# Editing a minibinder against a bacterial acetyltransferase

The target is an acetyltransferase, or possibly one domain of it, from the Terrabacteria group. Its binding site consists mainly of short strands and connecting loops, which offer both backbone hydrogen-bond partners and hydrophobic side chains.

Target sequence: MSQRFQPDGRSNRERMLSGDEYIADDPDLQREWNRAANLVAAFNSTEGDDHVARDRILRELLGSVGEGTVVRPPLRCDYGYQTHIGARTFVNWGLICLDVARITIGDDVKIGPNVQLLTATHPIEPEPRRAKWEGSNVVAVGNPARIFRDIEG

Starting minibinder, 71 residues: GVEVEIDKDGVTITVGKATVRLPLENAEHEIKNLQIERDDKLYQFDLTLTKDEDGKVKLKSLTIIKTDLSQ

Predicted starting complex, target first:
Amino acid sequence: MSQRFQPDGRSNRERMLSGDEYIADDPDLQREWNRAANLVAAFNSTEGDDHVARDRILRELLGSVGEGTVVRPPLRCDYGYQTHIGARTFVNWGLICLDVARITIGDDVKIGPNVQLLTATHPIEPEPRRAKWEGSNVVAVGNPARIFRDIEG
Amino acid sequence: GVEVEIDKDGVTITVGKATVRLPLENAEHEIKNLQIERDDKLYQFDLTLTKDEDGKVKLKSLTIIKTDLSQ
Repeated sequence: MSQRFQPDGRSNRERMLSGDEYIADDPDLQREWNRAANLVAAFNSTEGDDHVARDRILRELLGSVGEGTVVRPPLRCDYGYQTHIGARTFVNWGLICLDVARITIGDDVKIGPNVQLLTATHPIEPEPRRAKWEGSNVVAVGNPARIFRDIEG
Repeated sequence: GVEVEIDKDGVTITVGKATVRLPLENAEHEIKNLQIERDDKLYQFDLTLTKDEDGKVKLKSLTIIKTDLSQ
């Protein structure tokens, strides 16, 4: 497979995974995306108590899954193989991993519902669009709070 | 404790021994509604990263909410 941008010999997939510019309509990436979509559908349609099927499908879908980890469907990911979950971790309903870049969830984590871990891509844009940034406004609550500051809003 | 670390290798959110990590390889990343439960507390994170004109990843916003579940 040849690429128009290949002074360095990397595939388009390798460019995407490293965060470089890449061609979004790549057949290899589409096949990988479709493979993940099929496995996601299978995982999300498992019976409520079918822990064996869920574990088998997760191990085929994700890059790695540690022993004793439980993930409640539904789950969504772009590629799957870029998502890694450690051992003895619990993931509640609705996890979304847009894993264009590597996502790692460690051991012994209890993750609540509807969490989104979103890696971004920057495909080549034909026309720049001016985005107006409002600056960073963060209100930290709790104790202890981890906050940057210089908000005046 | 609770830590959010951003360096050249990525962003790491740590609650005790629990970790969630995303790399910072020339891309913007977003963590929405990350909820980590530990020791009868719920830690909720929202995080947005951006790139400056030199391509360095910077923290754009961070919200951390801690809720006691036992009391």

Two binder strands meet this site. One, including A18 to L22, pairs with the backbone of target T104 and G106. The other, E28 to E37, runs along the target from A120 back to K110.

All structures and outcomes here are computed, and none has been measured. Each candidate is made from the template, the best design so far, and compared with it. Residues belong to the binder unless identified as the target's.

## 1. E28T+K51R

If E28T+K51R were made, would predicted binding suffer?

No, it is predicted to improve, and this candidate becomes the template. T28 keeps the backbone hydrogen bond that E28 makes with target A120. Where K51 has no lasting contact, R51 lies against target H122 and hydrogen-bonds to it, as arginine's broad, polar tip allows. The binder also shifts, bringing V20 against target I105. The arginine is a plausible contributor, but neither edit is tested alone.

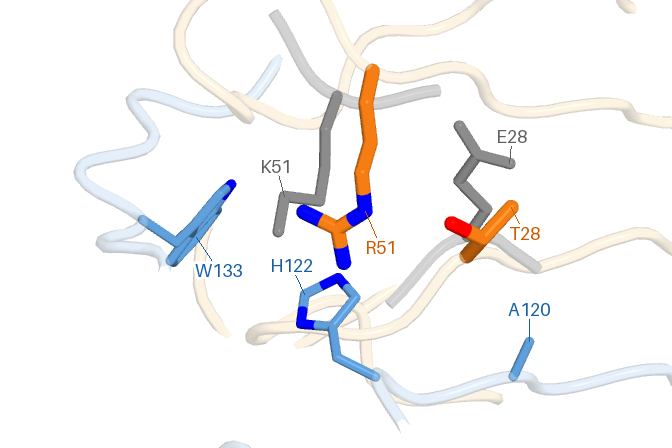
E28T+K51R beside target A120, H122 and W133, with old side chains in gray, new ones in orange and target residues in blue. Here and below, any dashes link polar atoms that lie close in one sampled model; the text goes by what most predictions agree on, which may be fewer bonds.

## 2. A27N

Weaker or stronger in the prediction: the binder with A27N?

Weaker, as modelled, so the template stays. A27, in the loop between the two binding strands, only grazes target A120 and T121. N27 rests against target P123 in a shifted pose, and N26 gains a hydrogen bond to the backbone of target A120. These new contacts do not explain the decline.

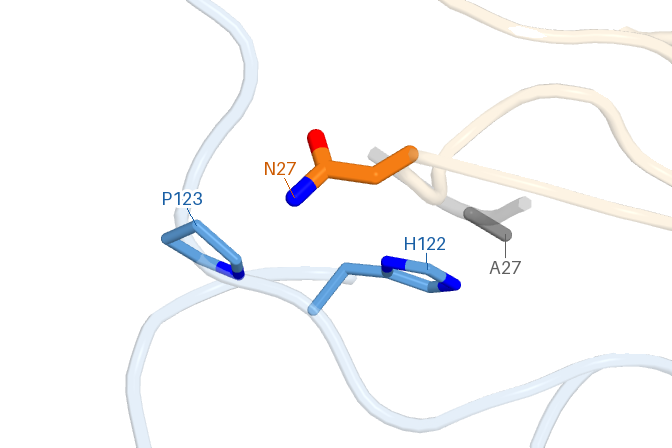
A27N with target H122 and P123, the old binder overlaid on the new pose.

## 3. T28R

Would T28R be expected to compromise the binder's hold?

Yes, the predicted hold loosens, and T28 is kept. Both residues make the same backbone hydrogen bond with target A120, although the pose moves. A short, branched side chain may suit this strand better than a long, charged one, but the contacts do not establish why.

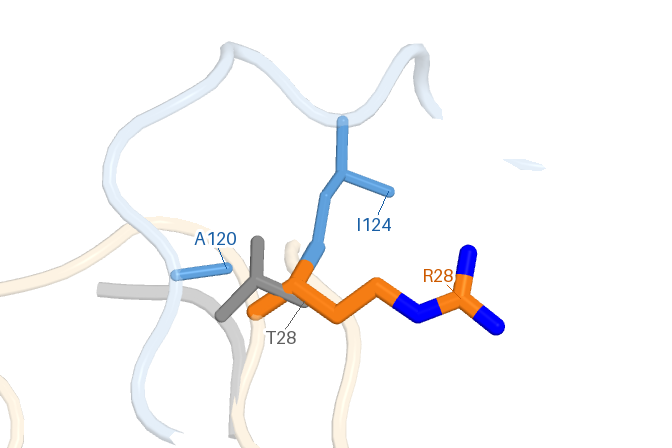
T28R with target A120 and I124, the old binder overlaid on the new pose.

## 4. E30W+K32E

How does E30W+K32E compare with the template in predicted affinity?

It falls far short and is dropped. In the template, E30 and K32 pair with the backbone of target L118 and Q116, respectively, and pack against those residues. The candidate cannot be placed reliably, so its contacts are unknown. A bulky ring or a reversed charge could disturb the middle of this strand pairing, and either edit might be responsible.

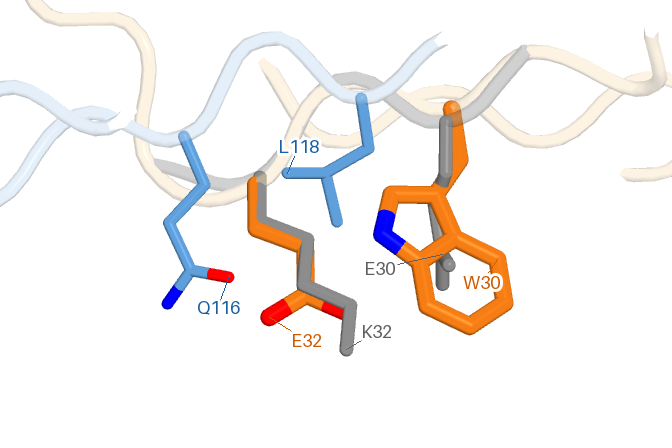
E30W+K32E laid onto the template's pose, with target Q116 and L118.

## 5. V20T

Which way would you predict V20T to shift affinity?

Downward: computed affinity drops sharply, and V20 stays. Valine nestles against target I105 and L117, whereas the threonine candidate has no dependable pose. The two side chains are nearly the same shape, so the likely cost is putting a hydroxyl among hydrocarbons that cannot hydrogen-bond to it.

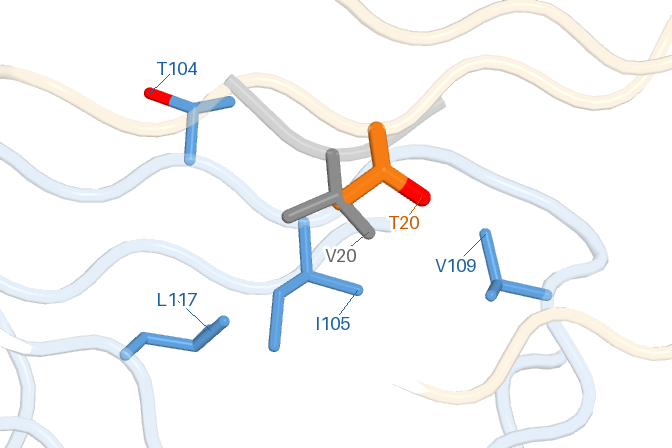
V20T laid onto the template's pose, with target T104, I105, V109 and L117.

## 6. G1Y+A27L

In which direction does modelled binding move with G1Y+A27L?

Steeply downward, and neither edit is kept. In the template, G1 makes no consistent contact and A27 brushes target A120 and T121. With both enlarged, the binder's placement becomes uncertain. Leucine may crowd the loop against the target, though an effect of the tyrosine cannot be excluded.

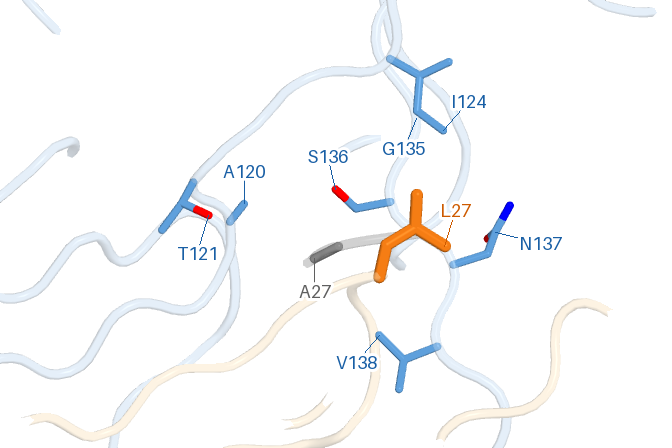
A27L with nearby target residues, including A120, T121 and I124.

## 7. I36E+K56R

If I36E+K56R were made, would computed binding suffer?

Yes, it is predicted to suffer badly, so the template stands. I36 sits against target V109, while K56 has no regular partner on the target. The candidate yields no trustworthy pose. Putting a charge at a hydrophobic contact seems the likelier cause, but the paired edits leave that unproven.

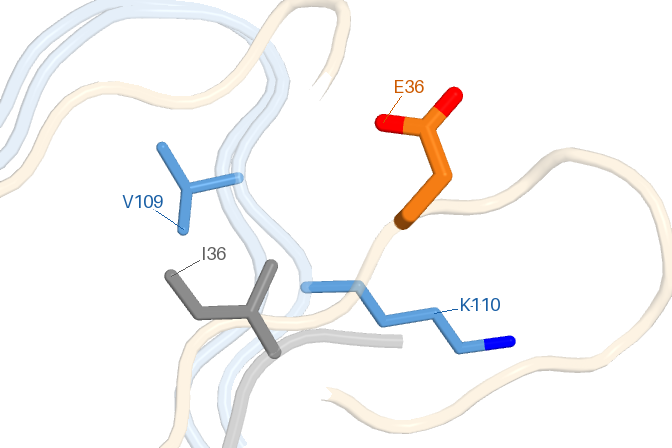
I36E laid onto the template's pose, with target V109 and K110.

## 8. L34N

Is the binder with L34N predicted to be weaker or stronger?

Far weaker, as computed, and L34 is retained. Leucine presses against target V115, while with asparagine no convincing bound arrangement emerges. The shorter, polar amide is probably a poor match for this nonpolar patch.

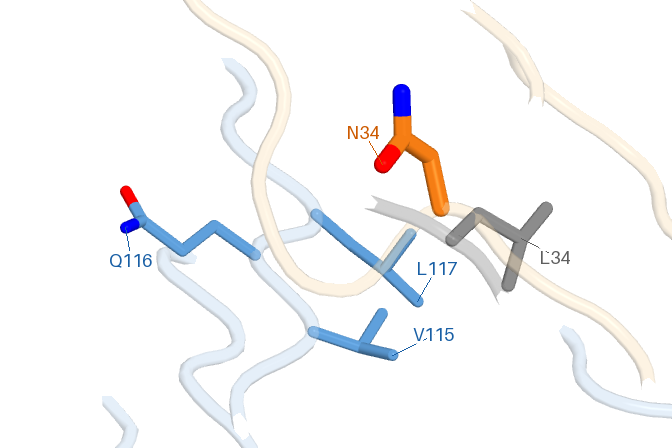
L34N laid onto the template's pose, with target V115, Q116 and L117.

## 9. H29I

Is H29I likely to compromise the modelled hold on the target?

Unlikely: the hold is expected to tighten, and this is the new template. H29 packs against target T119, whereas I29 only skims target L118 after the binder shifts. The contacts therefore do not account for the gain. Isoleucine's preference for strands may help hold this segment in shape for pairing.

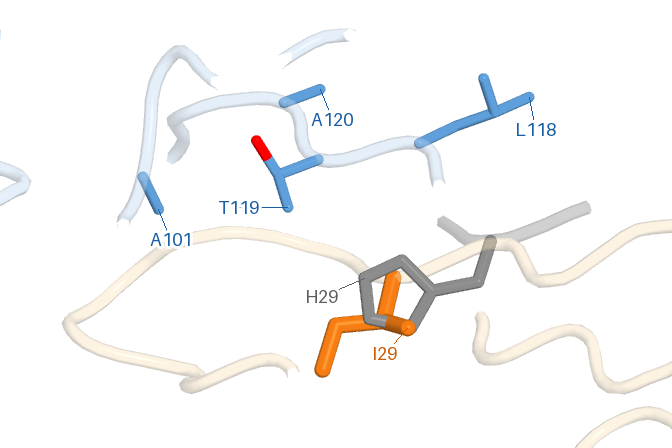
H29I with target A101, L118, T119 and A120.

## 10. P23S

How does the predicted affinity of P23S compare with the template's?

The candidate outperforms the template and replaces it. P23 lies against target A101 and R102. In an adjusted pose, S23 still packs with target R102 and adds a backbone-to-backbone hydrogen bond with it. Proline lacks the amide hydrogen that serine has, so removing it plausibly lets the strand pairing extend.

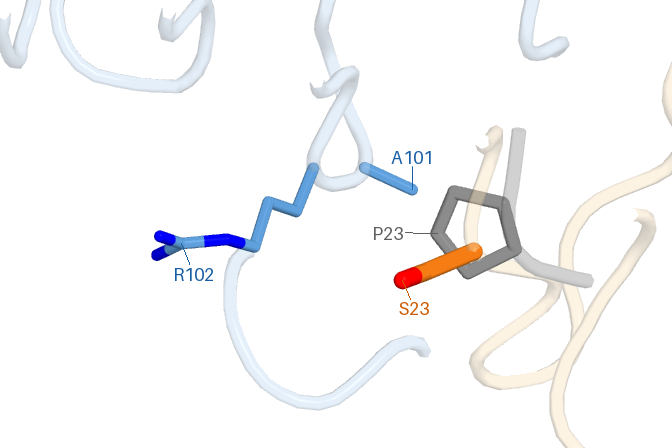
P23S with target A101 and R102.

## 11. T63V

In which direction would you expect T63V to shift affinity?

Neither: predicted affinity is about the same, and T63 stays. Threonine packs against target V139, which valine touches only lightly. As the pose shifts, V2 meets target A145 and K66 meets target I147. These gains may offset the looser contact.

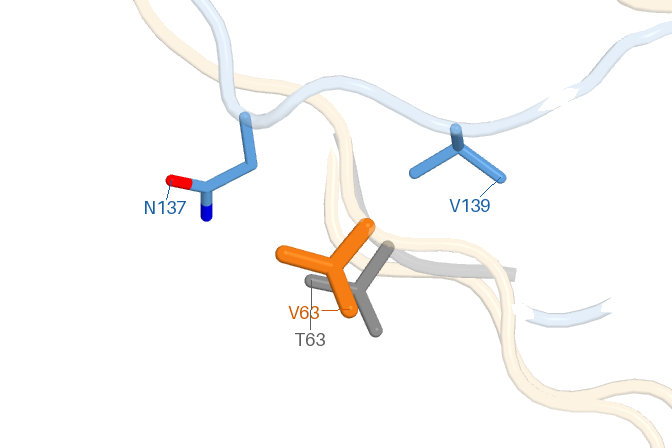
T63V with target N137 and V139.

## 12. E37D

Which way does computed binding move with E37D?

It stays essentially flat, and the template keeps E37. Both acids form a backbone hydrogen bond and a salt bridge with target K110. The shorter aspartate gives up packing against that lysine, which suggests that this packing matters little while the polar interactions survive.

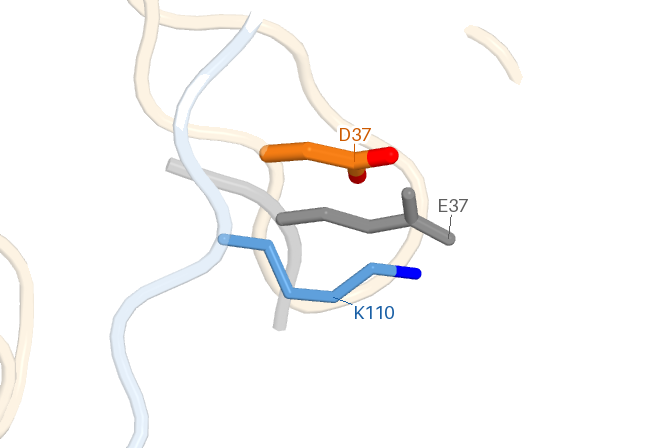
E37D with target K110.

## 13. I36D

If I36D were made, would predicted binding suffer?

Yes, severely, and the edit is discarded. I36 covers target V109, but the aspartate candidate cannot be positioned with confidence. Unlike candidate 7, this one isolates position 36. Both results fit a need for a hydrophobic side chain there, since burying a carboxylate is costly.

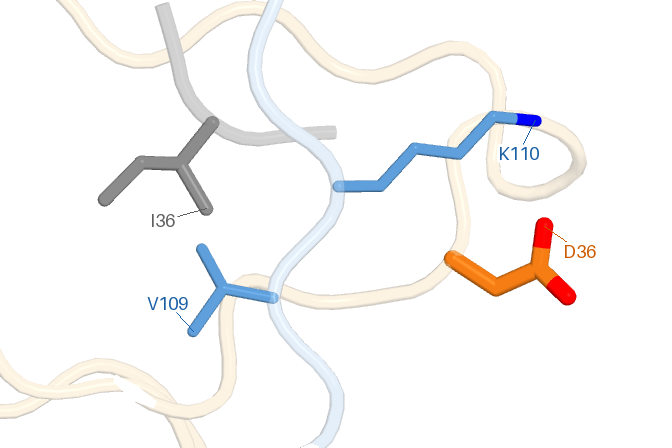
I36D laid onto the template's pose, with target V109 and K110.

## 14. V4W

Weaker or stronger, as modelled: the binder with V4W?

Weaker in the prediction, so V4 remains. Valine, on the binder's first strand, makes glancing contact with target F148. Tryptophan finds no stable partner, and the binder shifts so that T28 meets target H122. The large ring may disturb the binder's fold or seating without gaining a contact of its own.

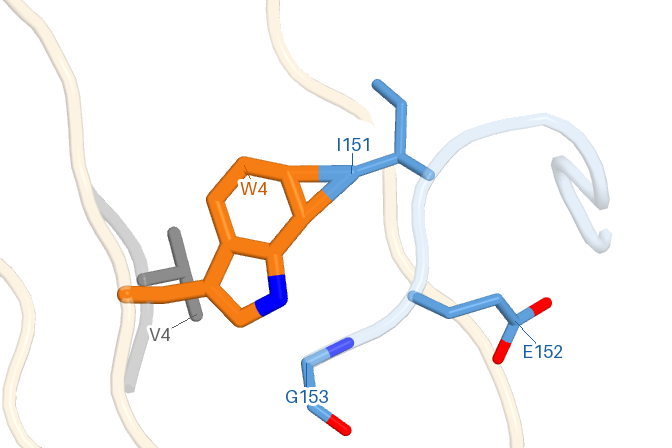
V4W with target I151, E152 and G153, the old binder overlaid on the new pose.

## 15. V20G

Would V20G be expected to compromise the binder's grip?

Yes, the predicted grip is far weaker, and the template is unchanged. Glycine removes the side chain that meets target I105 and L117, and no reliable pose remains. It may also loosen the strand. Together with V20T, this suggests that position 20 needs nonpolar bulk.

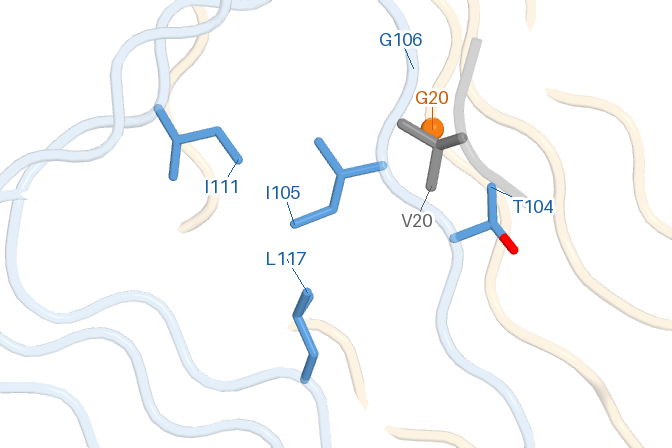
V20G with target T104, I105, G106, I111 and L117.

## 16. K32R

How does K32R measure up to the template in computed affinity?

It matches closely, and K32 is kept. Arginine preserves the backbone hydrogen bond and packing with target Q116, but loses lysine's contact with target L118 as the pose moves. Either long, positive side chain appears to serve here.

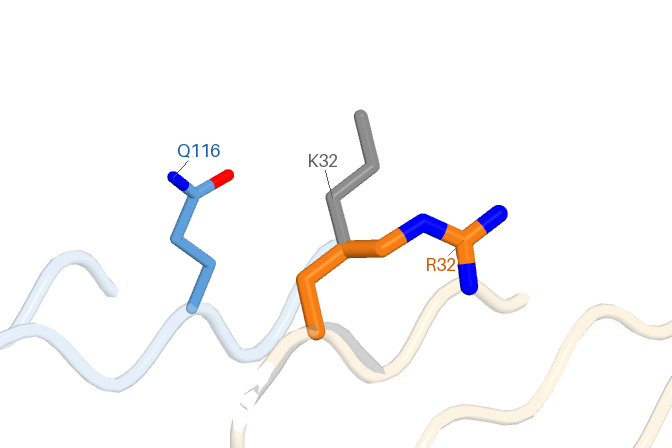
K32R with target Q116, the old binder overlaid on the new pose.

## 17. A27N

Which way would you predict A27N to shift the current template's affinity?

Upward: predicted affinity rises, and the edit is carried forward. A27 lightly touches target A101, T119 and A120. N27 does the same and also brushes target T121, too small a change to explain much. Since candidate 2, where this edit fares worse, the template has acquired H29I and P23S. Each shifts the pose, so the loop may now sit where asparagine fits.

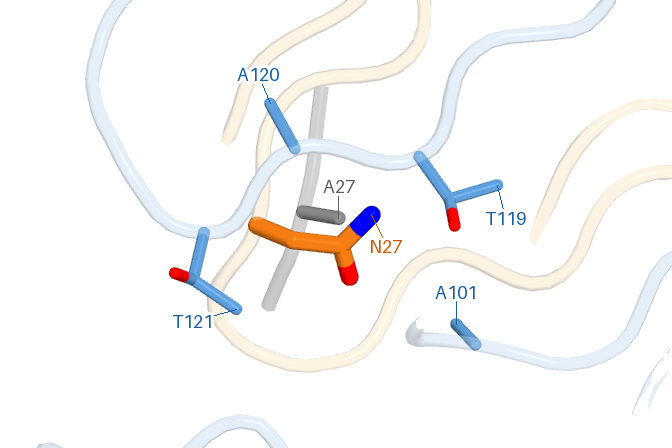
A27N with target A101, T119, A120 and T121.

## What this target wants from a binder

The best design is candidate 17, which carries P23S+A27N+E28T+H29I+K51R. It is predicted to bind far better than the starting design, and its interface is modelled with confidence.

Final sequence: GVEVEIDKDGVTITVGKATVRLSLENNTIEIKNLQIERDDKLYQFDLTLTRDEDGKVKLKSLTIIKTDLSQ

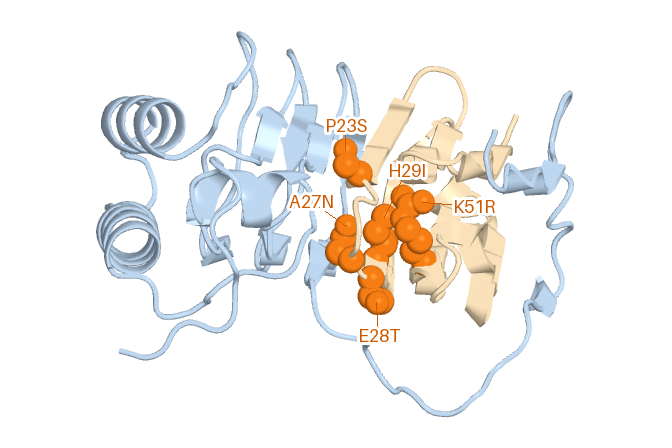
The whole final complex, with the target in pale blue, the binder in pale orange and side chains that differ from the start as orange spheres.

The predictions favor two strands that pair with the target's backbone. T19, R21 and S23 bond to target G106, T104 and R102, while T28, E30, K32, Q35 and E37 bond to target A120, L118, Q116, G112 and K110. Between these bonds, they favor hydrophobic side chains: V20 against target I105 and L117, L34 against target V115, and I36 against target V109. L22 and I31 make similar contacts but are untested.

Around the connecting loop, the predictions prefer serine to proline at 23, threonine to arginine at 28, and isoleucine to histidine at 29. Asparagine at 27 helps only in the later template, so an edit's value can depend on its neighbors. R51 arrives in a favorable pair, but its contact with target H122 does not persist in the final interface. Conservative swaps are tolerated: lysine or arginine at 32, either acid at 37 opposite target K110, and threonine or valine at 63.

The predictions most clearly disfavor polar or charged replacements at 20, 34 and 36, and glycine at 20. They also disfavor tryptophan at 4, and count heavily against E30W+K32E and G1Y+A27L, although those edits can be judged only as pairs.